Acetylglutamate kinase, a bacterial enzyme, poses a problem of mixed chemistry: at this site, nonpolar side chains lie among charged ones, bordered by glycine-containing loops. A binder has to cover greasy surface without stranding polar groups away from water.

The target sequence is: MKKKTIVVKYGGSLMDNKIANGNILKRISEYSKKCNVLVVHGGGKAITKEMEKAGIKPKFVNGLRYTGKKSIKIVRRVLENLQKNIAGILKNAQAVGGITRGRRIKELGYVGKFAGINKKSIEKNFAEGKICVMNCLGNSANGDWLNMNADDVASGIATAIKADRLVFFTDVSGVLDKNGKTIKLIYANKADELFKKGIVSGGMIPKLKGCLSAVIKGVREVDILDSNSKGTKIL

The starting design, an 83-residue minibinder, is: SSPRAQRAFLMELMEIADDVGIRLDSVEARAEEIGRRLEELRRRYPEITDAEVRSALEFAAGYAAYYQPDAKEVFARVFRRYQ

Predicted complex (target, then binder):
Amino acid sequence: MKKKTIVVKYGGSLMDNKIANGNILKRISEYSKKCNVLVVHGGGKAITKEMEKAGIKPKFVNGLRYTGKKSIKIVRRVLENLQKNIAGILKNAQAVGGITRGRRIKELGYVGKFAGINKKSIEKNFAEGKICVMNCLGNSANGDWLNMNADDVASGIATAIKADRLVFFTDVSGVLDKNGKTIKLIYANKADELFKKGIVSGGMIPKLKGCLSAVIKGVREVDILDSNSKGTKIL
Amino acid sequence: SSPRAQRAFLMELMEIADDVGIRLDSVEARAEEIGRRLEELRRRYPEITDAEVRSALEFAAGYAAYYQPDAKEVFARVFRRYQ
């Protein structure tokens, strides 16, 4: 029987909180004892900080960072450094890069949409018992580096490798109802009722879209968890 | 229609909303393009009822409003043009 696979999306906002960061990394290590684990991370706050140091004002279109030729070099440096750090902290982890394909969104410069991944490199690292640590960069058909949304990359990878679970670690305890209480279980085929009732709002809306996409495309379980592993299961 | 068809339709409509928000910057242009692509989408999903289309549009409007300040007006124009 094939070992189960978990894709983990690790939010950049949590990287600045020492306790939350430690809890999430510990949970990832616990997962790796019984499962193949692939980690995807972003770095939006760190990227903004370094772009401002370089005199580049952040510009966002539909929630995506416009990324010019100078900016993509900064984005790469920041994300590769974060990746190296995460891979260095986790035992038996490998920073994996250059295996994600993106389709360029020309209006945004060096920004892409997830278009595929080289599964053989991932499978090799899993066979060696290694956690794969990936950032949210990809390459266009002609080899240009593209910045991509980390939630979309995590969902796309989970779909492509047929992961058994996709876990989003976030700063809230899953999807909250009107009273601020966690909704423990959502069935994907009934998620539209949550929007009609006004229960889902804010930054959870784009994440829920990625969760629904993953479930529709065959990922059996998606979890949205806080740093204490409390949250929402989506089936 | 089946829950699978409804979800696929909604996912495509949300993708259209994202693309429009990236490529176009006026309420009129966005509404026109969404309306045009909605007609194409309906032809690919003939089993989706008018009530289901309206529900999907309401969902997509709420989704788009997170990043697009004008989304309410954009989708109101879509409703008016293509109902």

All structures, and all verdicts on whether binding rises, falls or holds, are computed rather than measured. Each step makes one replacement in the template, the best binder so far.

## Step 1: Q68M

Say we engineer Q68M into the binder: gain, loss or no real change? A predicted loss. The binder's loop residue Q68 hydrogen-bonds to target N62. The variant cannot be placed reliably, but losing the amide that makes this bond is a plausible cause.

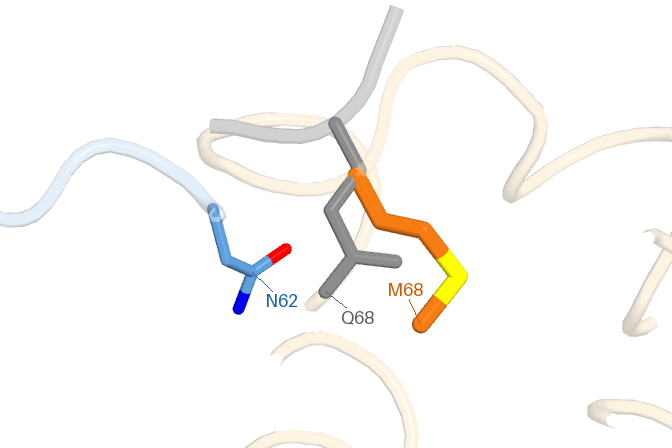
Q68M beside target N62, with the old side chain gray, the new one orange and the target blue. Throughout, dashed lines are the polar contacts of just the one model drawn; the text goes by what most predictions agree on, which may be fewer bonds.

## Step 2: Y63T

What does Y63T do to the interaction? It is predicted to loosen it. Y63, on binder helix 3, rests against target I205 and K209. The variant's pose is uncertain, and threonine is probably too short to cover that surface.

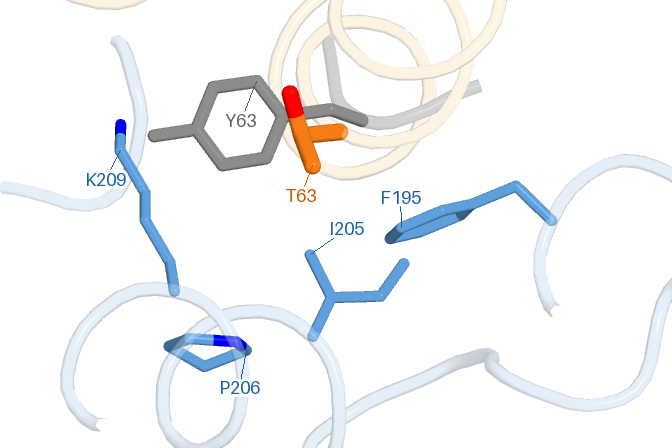
Y63T with target I205 and K209.

## Step 3: F59N

Does F59N bring stronger binding than the template's? No, computed binding weakens. F59, on helix 3, touches target D192 and F195. No dependable pose emerges for asparagine, whose polar amide may be poorly accommodated here.

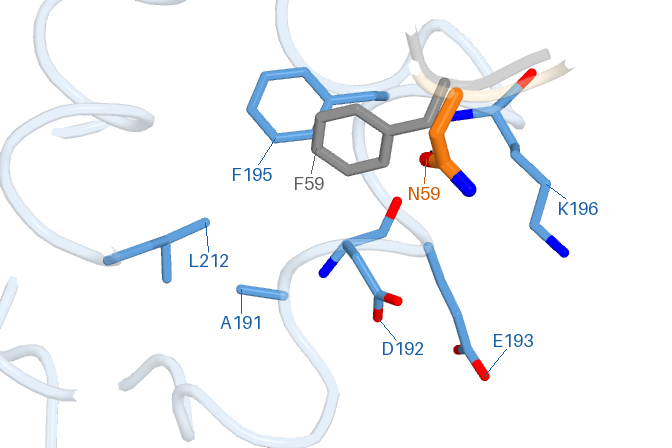
F59N with target D192, F195 and K196.

## Step 4: Y66M

In what direction, if any, does Y66M move binding? Far downward, by prediction. The ring of Y66 on helix 3 lies against target G202, G203 and P206. The variant has no trustworthy placement, but glycine backbone and proline probably suit a flat ring better than a flexible chain.

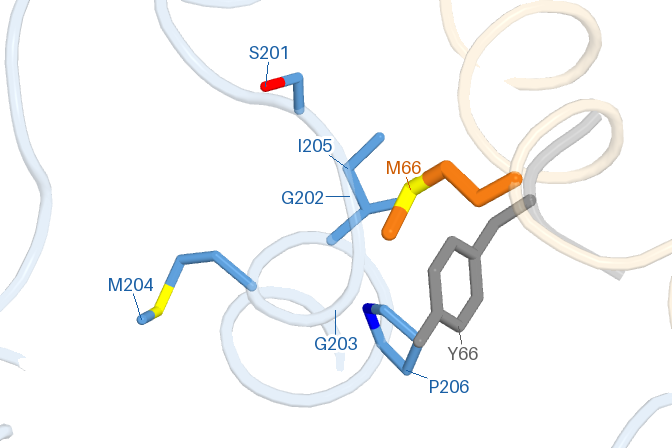
Y66M, laid onto the earlier design's pose, with target G202, G203 and P206.

## Step 5: R7M

How does binding shift, if at all, with R7M? Predicted binding shifts sharply upward, and this variant becomes the template. R7 on helix 1 meets target N189 and I216, whereas methionine settles against A188, A191 and I216. Binder M11 also gains target L212, and binder F59 gains L194. An uncharged chain apparently suits this nonpolar patch and lets its neighbors seat more closely.

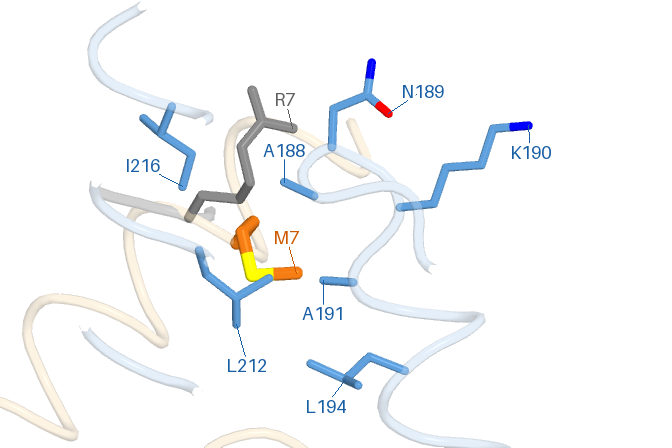
R7M with target A188, N189, A191 and I216.

## Step 6: M7E

Is M7E likely to hurt the interaction? Yes, the expected damage is large. M7 covers target A188, A191 and I216, while the glutamate variant finds no convincing pose. Since both arginine and glutamate trail methionine, the patch seems to disfavor charge of either sign.

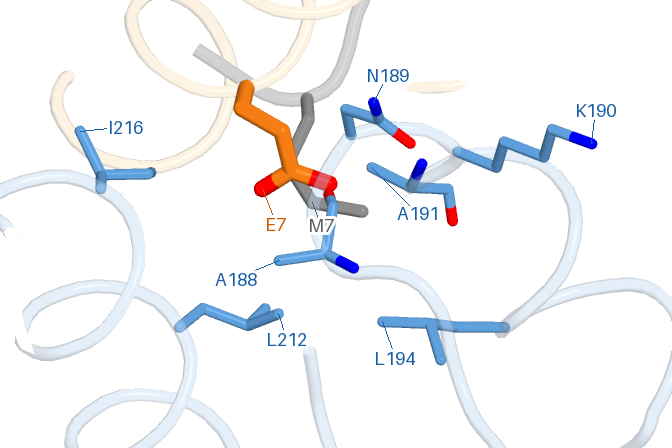
M7E with target A188, A191 and I216.

## Step 7: S55I

Say we introduce S55I: does binding gain, lose or hold? The model gives a loss. On helix 3, serine touches target F195, while isoleucine meets K196 instead. Binder E15 gains packing against target K209, but binder M7 leaves A188. The branched chain may nudge the binder out of position.

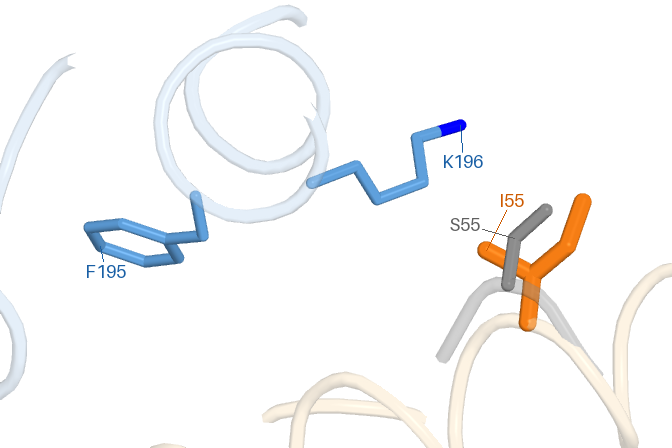
S55I with target F195 and K196.

## Step 8: G21T

What does G21T do to the interaction? It loosens the modelled interaction. G21 on helix 1 only grazes target V61 and N62. Threonine reaches N62, but binder I22 loses that contact, and binder M7 and F59 lose target A188 and L194. There seems to be little room for a side chain.

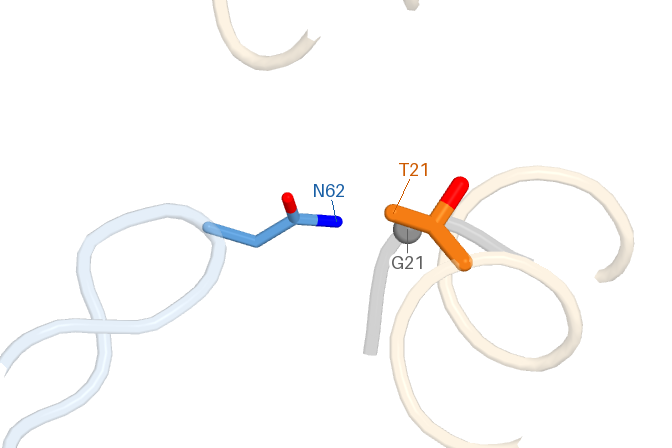
G21T beside target N62.

## Step 9: E15R

Does E15R strengthen binding? No, predicted binding is far weaker. E15 on helix 1 forms a salt bridge with target K113. Arginine gives this up and brings positive charge near target K217, probably trading attraction for repulsion.

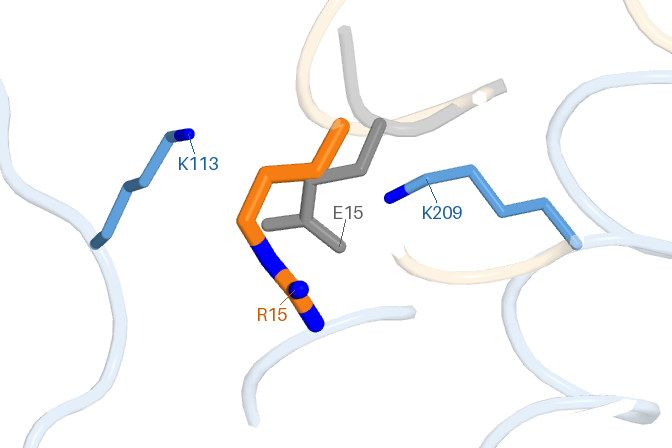
E15R with target K113 and K209.

## Step 10: M14Y

Which way, if any, does M14Y move binding? Downward, as computed. Tyrosine keeps this helix 1 position's contact with target K209 and adds F195, while binder F59 loses target L194 and picks up D192 and K196. The ring may disturb neighboring packing by more than its new contact is worth.

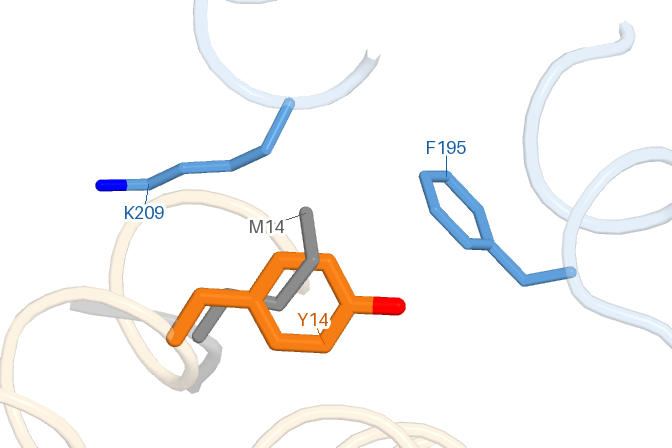
M14Y with target F195 and K209.

## Step 11: A56K

How does binding shift, if at all, with A56K? Predicted binding stays about level, so the template is unchanged. A56 on helix 3 scarcely reaches target F195, whereas lysine forms a salt bridge with D192. Binder F59 also gains target D192 but loses L194, and binder M7 loses A191. Lost packing may cancel the bridge's benefit.

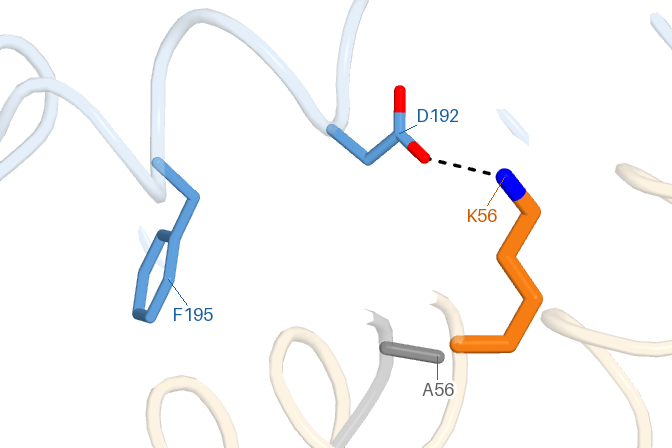
A56K with target D192 and F195.

## Step 12: Y67I

Is Y67I likely to hurt the interaction? Yes, it is expected to. Y67 on helix 3 spans target N62, G63 and P206, and isoleucine retains only N62. Binder Y63 picks up target P206, but binder M7 loses A188. The ring's reach appears to matter.

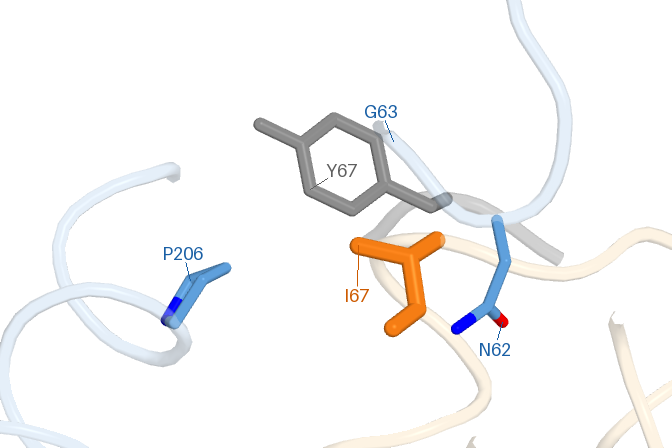
Y67I with target N62, G63 and P206.

## Step 13: F59Y

Say we make F59Y: gain, loss or no real change? A computed loss. In this template, F59 sits among target L194, F195, I199 and L208. Tyrosine lies against D192 and K196 instead, and binder M7 loses target A188. The added hydroxyl is probably unwelcome in the nonpolar recess.

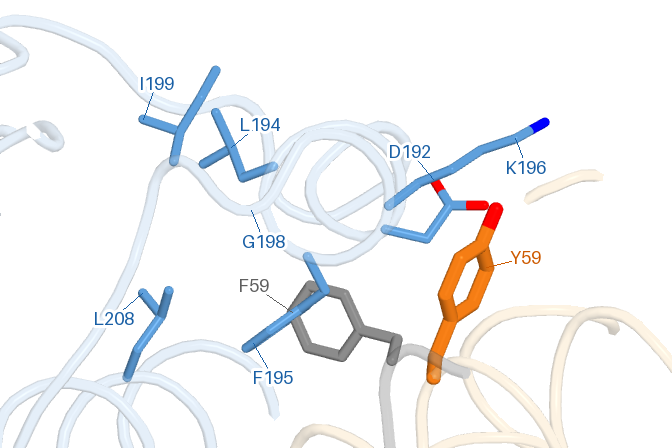
F59Y with target D192, L194, F195 and K196.

## Step 14: M11L

What does M11L do to the interaction? It is predicted to tighten it, and L11 joins the template. On helix 1, leucine keeps methionine's contacts with target K209, L212 and S213 but drops I216. The contacts alone do not explain the gain; leucine's lower flexibility may help.

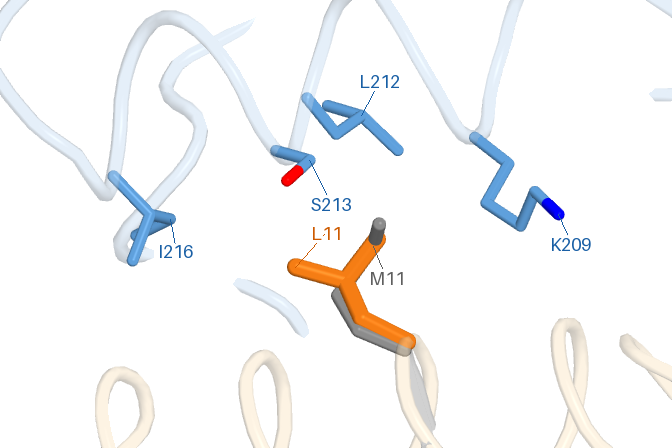
M11L with target K209, L212, S213 and I216.

## Step 15: I22R

Does I22R give stronger binding than the template's? No, modelled binding weakens greatly. I22 on helix 1 nestles against target N62 and L108, while arginine extends to V61, I105 and L108. Binder D18 loses its hydrogen bond to target N62, and binder M7 and F59 lose A188 and L194. The long, charged chain seems to unsettle the wider interface.

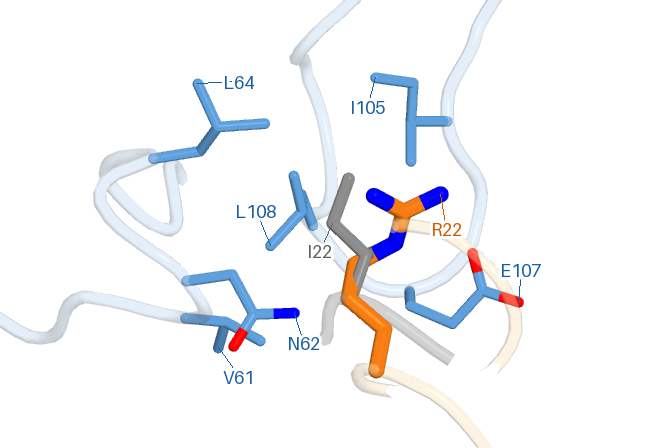
I22R with target V61, N62, I105 and L108.

## Step 16: L11Y

In what direction, if any, does L11Y move binding? The prediction points downward. Tyrosine keeps target K209 and S213 but exchanges L212 for I216. Binder M7 loses target A191, and binder L10 and S55 both lose F195, suggesting that the ring is too bulky here.

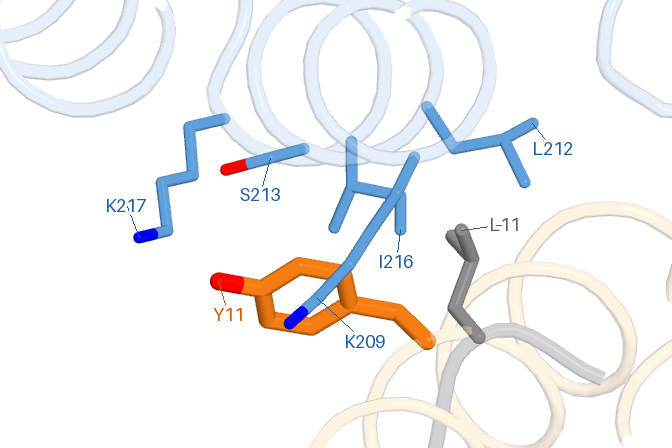
L11Y with target K209, L212, S213 and I216.

## Step 17: F59A

How does binding shift, if at all, with F59A? Computed binding shifts upward, and A59 is carried forward. Alanine gives up target L194 and F195 and touches K196. Binder M7 and L10 gain target D192 while losing A188 and F195 respectively, and binder L11 exchanges target K209 for I216. These swaps do not clearly explain the gain. A small residue may let the helices reseat without introducing the polar groups of asparagine or tyrosine, although those were tried on earlier templates.

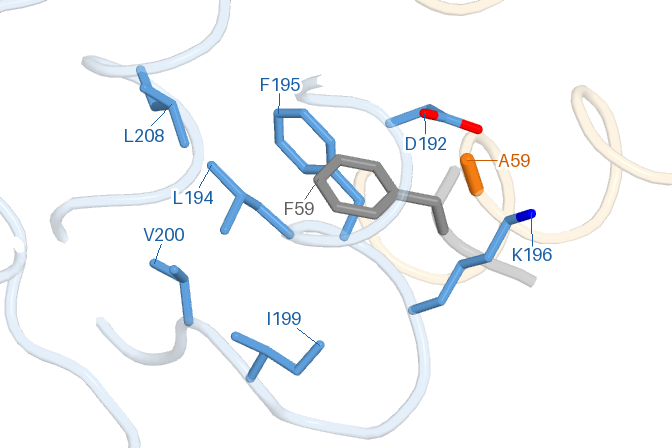
F59A with target L194, F195 and K196.

## What the target wants

The best design combines R7M, M11L and F59A. It has a confidently modelled interface and is predicted to bind far better than the start.

Its sequence is: SSPRAQMAFLLELMEIADDVGIRLDSVEARAEEIGRRLEELRRRYPEITDAEVRSALEAAAGYAAYYQPDAKEVFARVFRRYQ

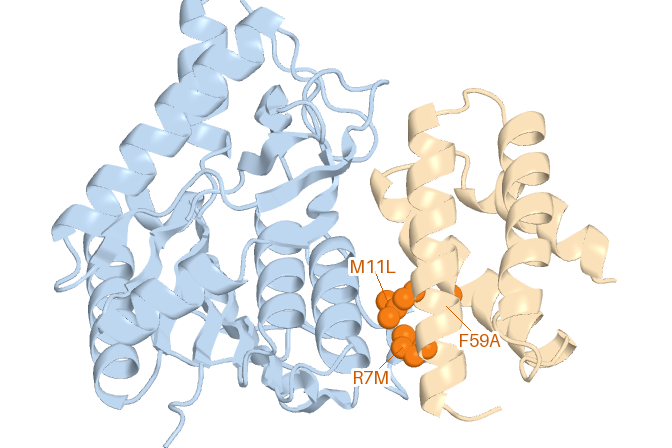
The final complex, with the target pale blue, the binder pale orange and side chains that differ from the start as orange spheres.

On binder helix 1, the predictions favor medium-sized nonpolar side chains: M7 and L11 against the target surface around A191, L212 and I216, M14 beside target F195 and K209, and I22 against target N62 and L108. They also favor an acid at binder position 15, facing target K113 and K209. Binder D18 and R23 form modelled salt bridges with target K209 and E107, though neither is varied here.

On helix 3, they favor the rings of Y63, Y66 and Y67 over target I205, P206 and the nearby loops, followed by the amide of binder Q68 for target N62. Alanine is the best residue tried at binder position 59.

The predictions advise against charge at binder position 7, arginine at 15 or 22, polar groups at 59, and added bulk at 11, 14, 21 or 55. A new contact is best weighed against whatever it displaces elsewhere.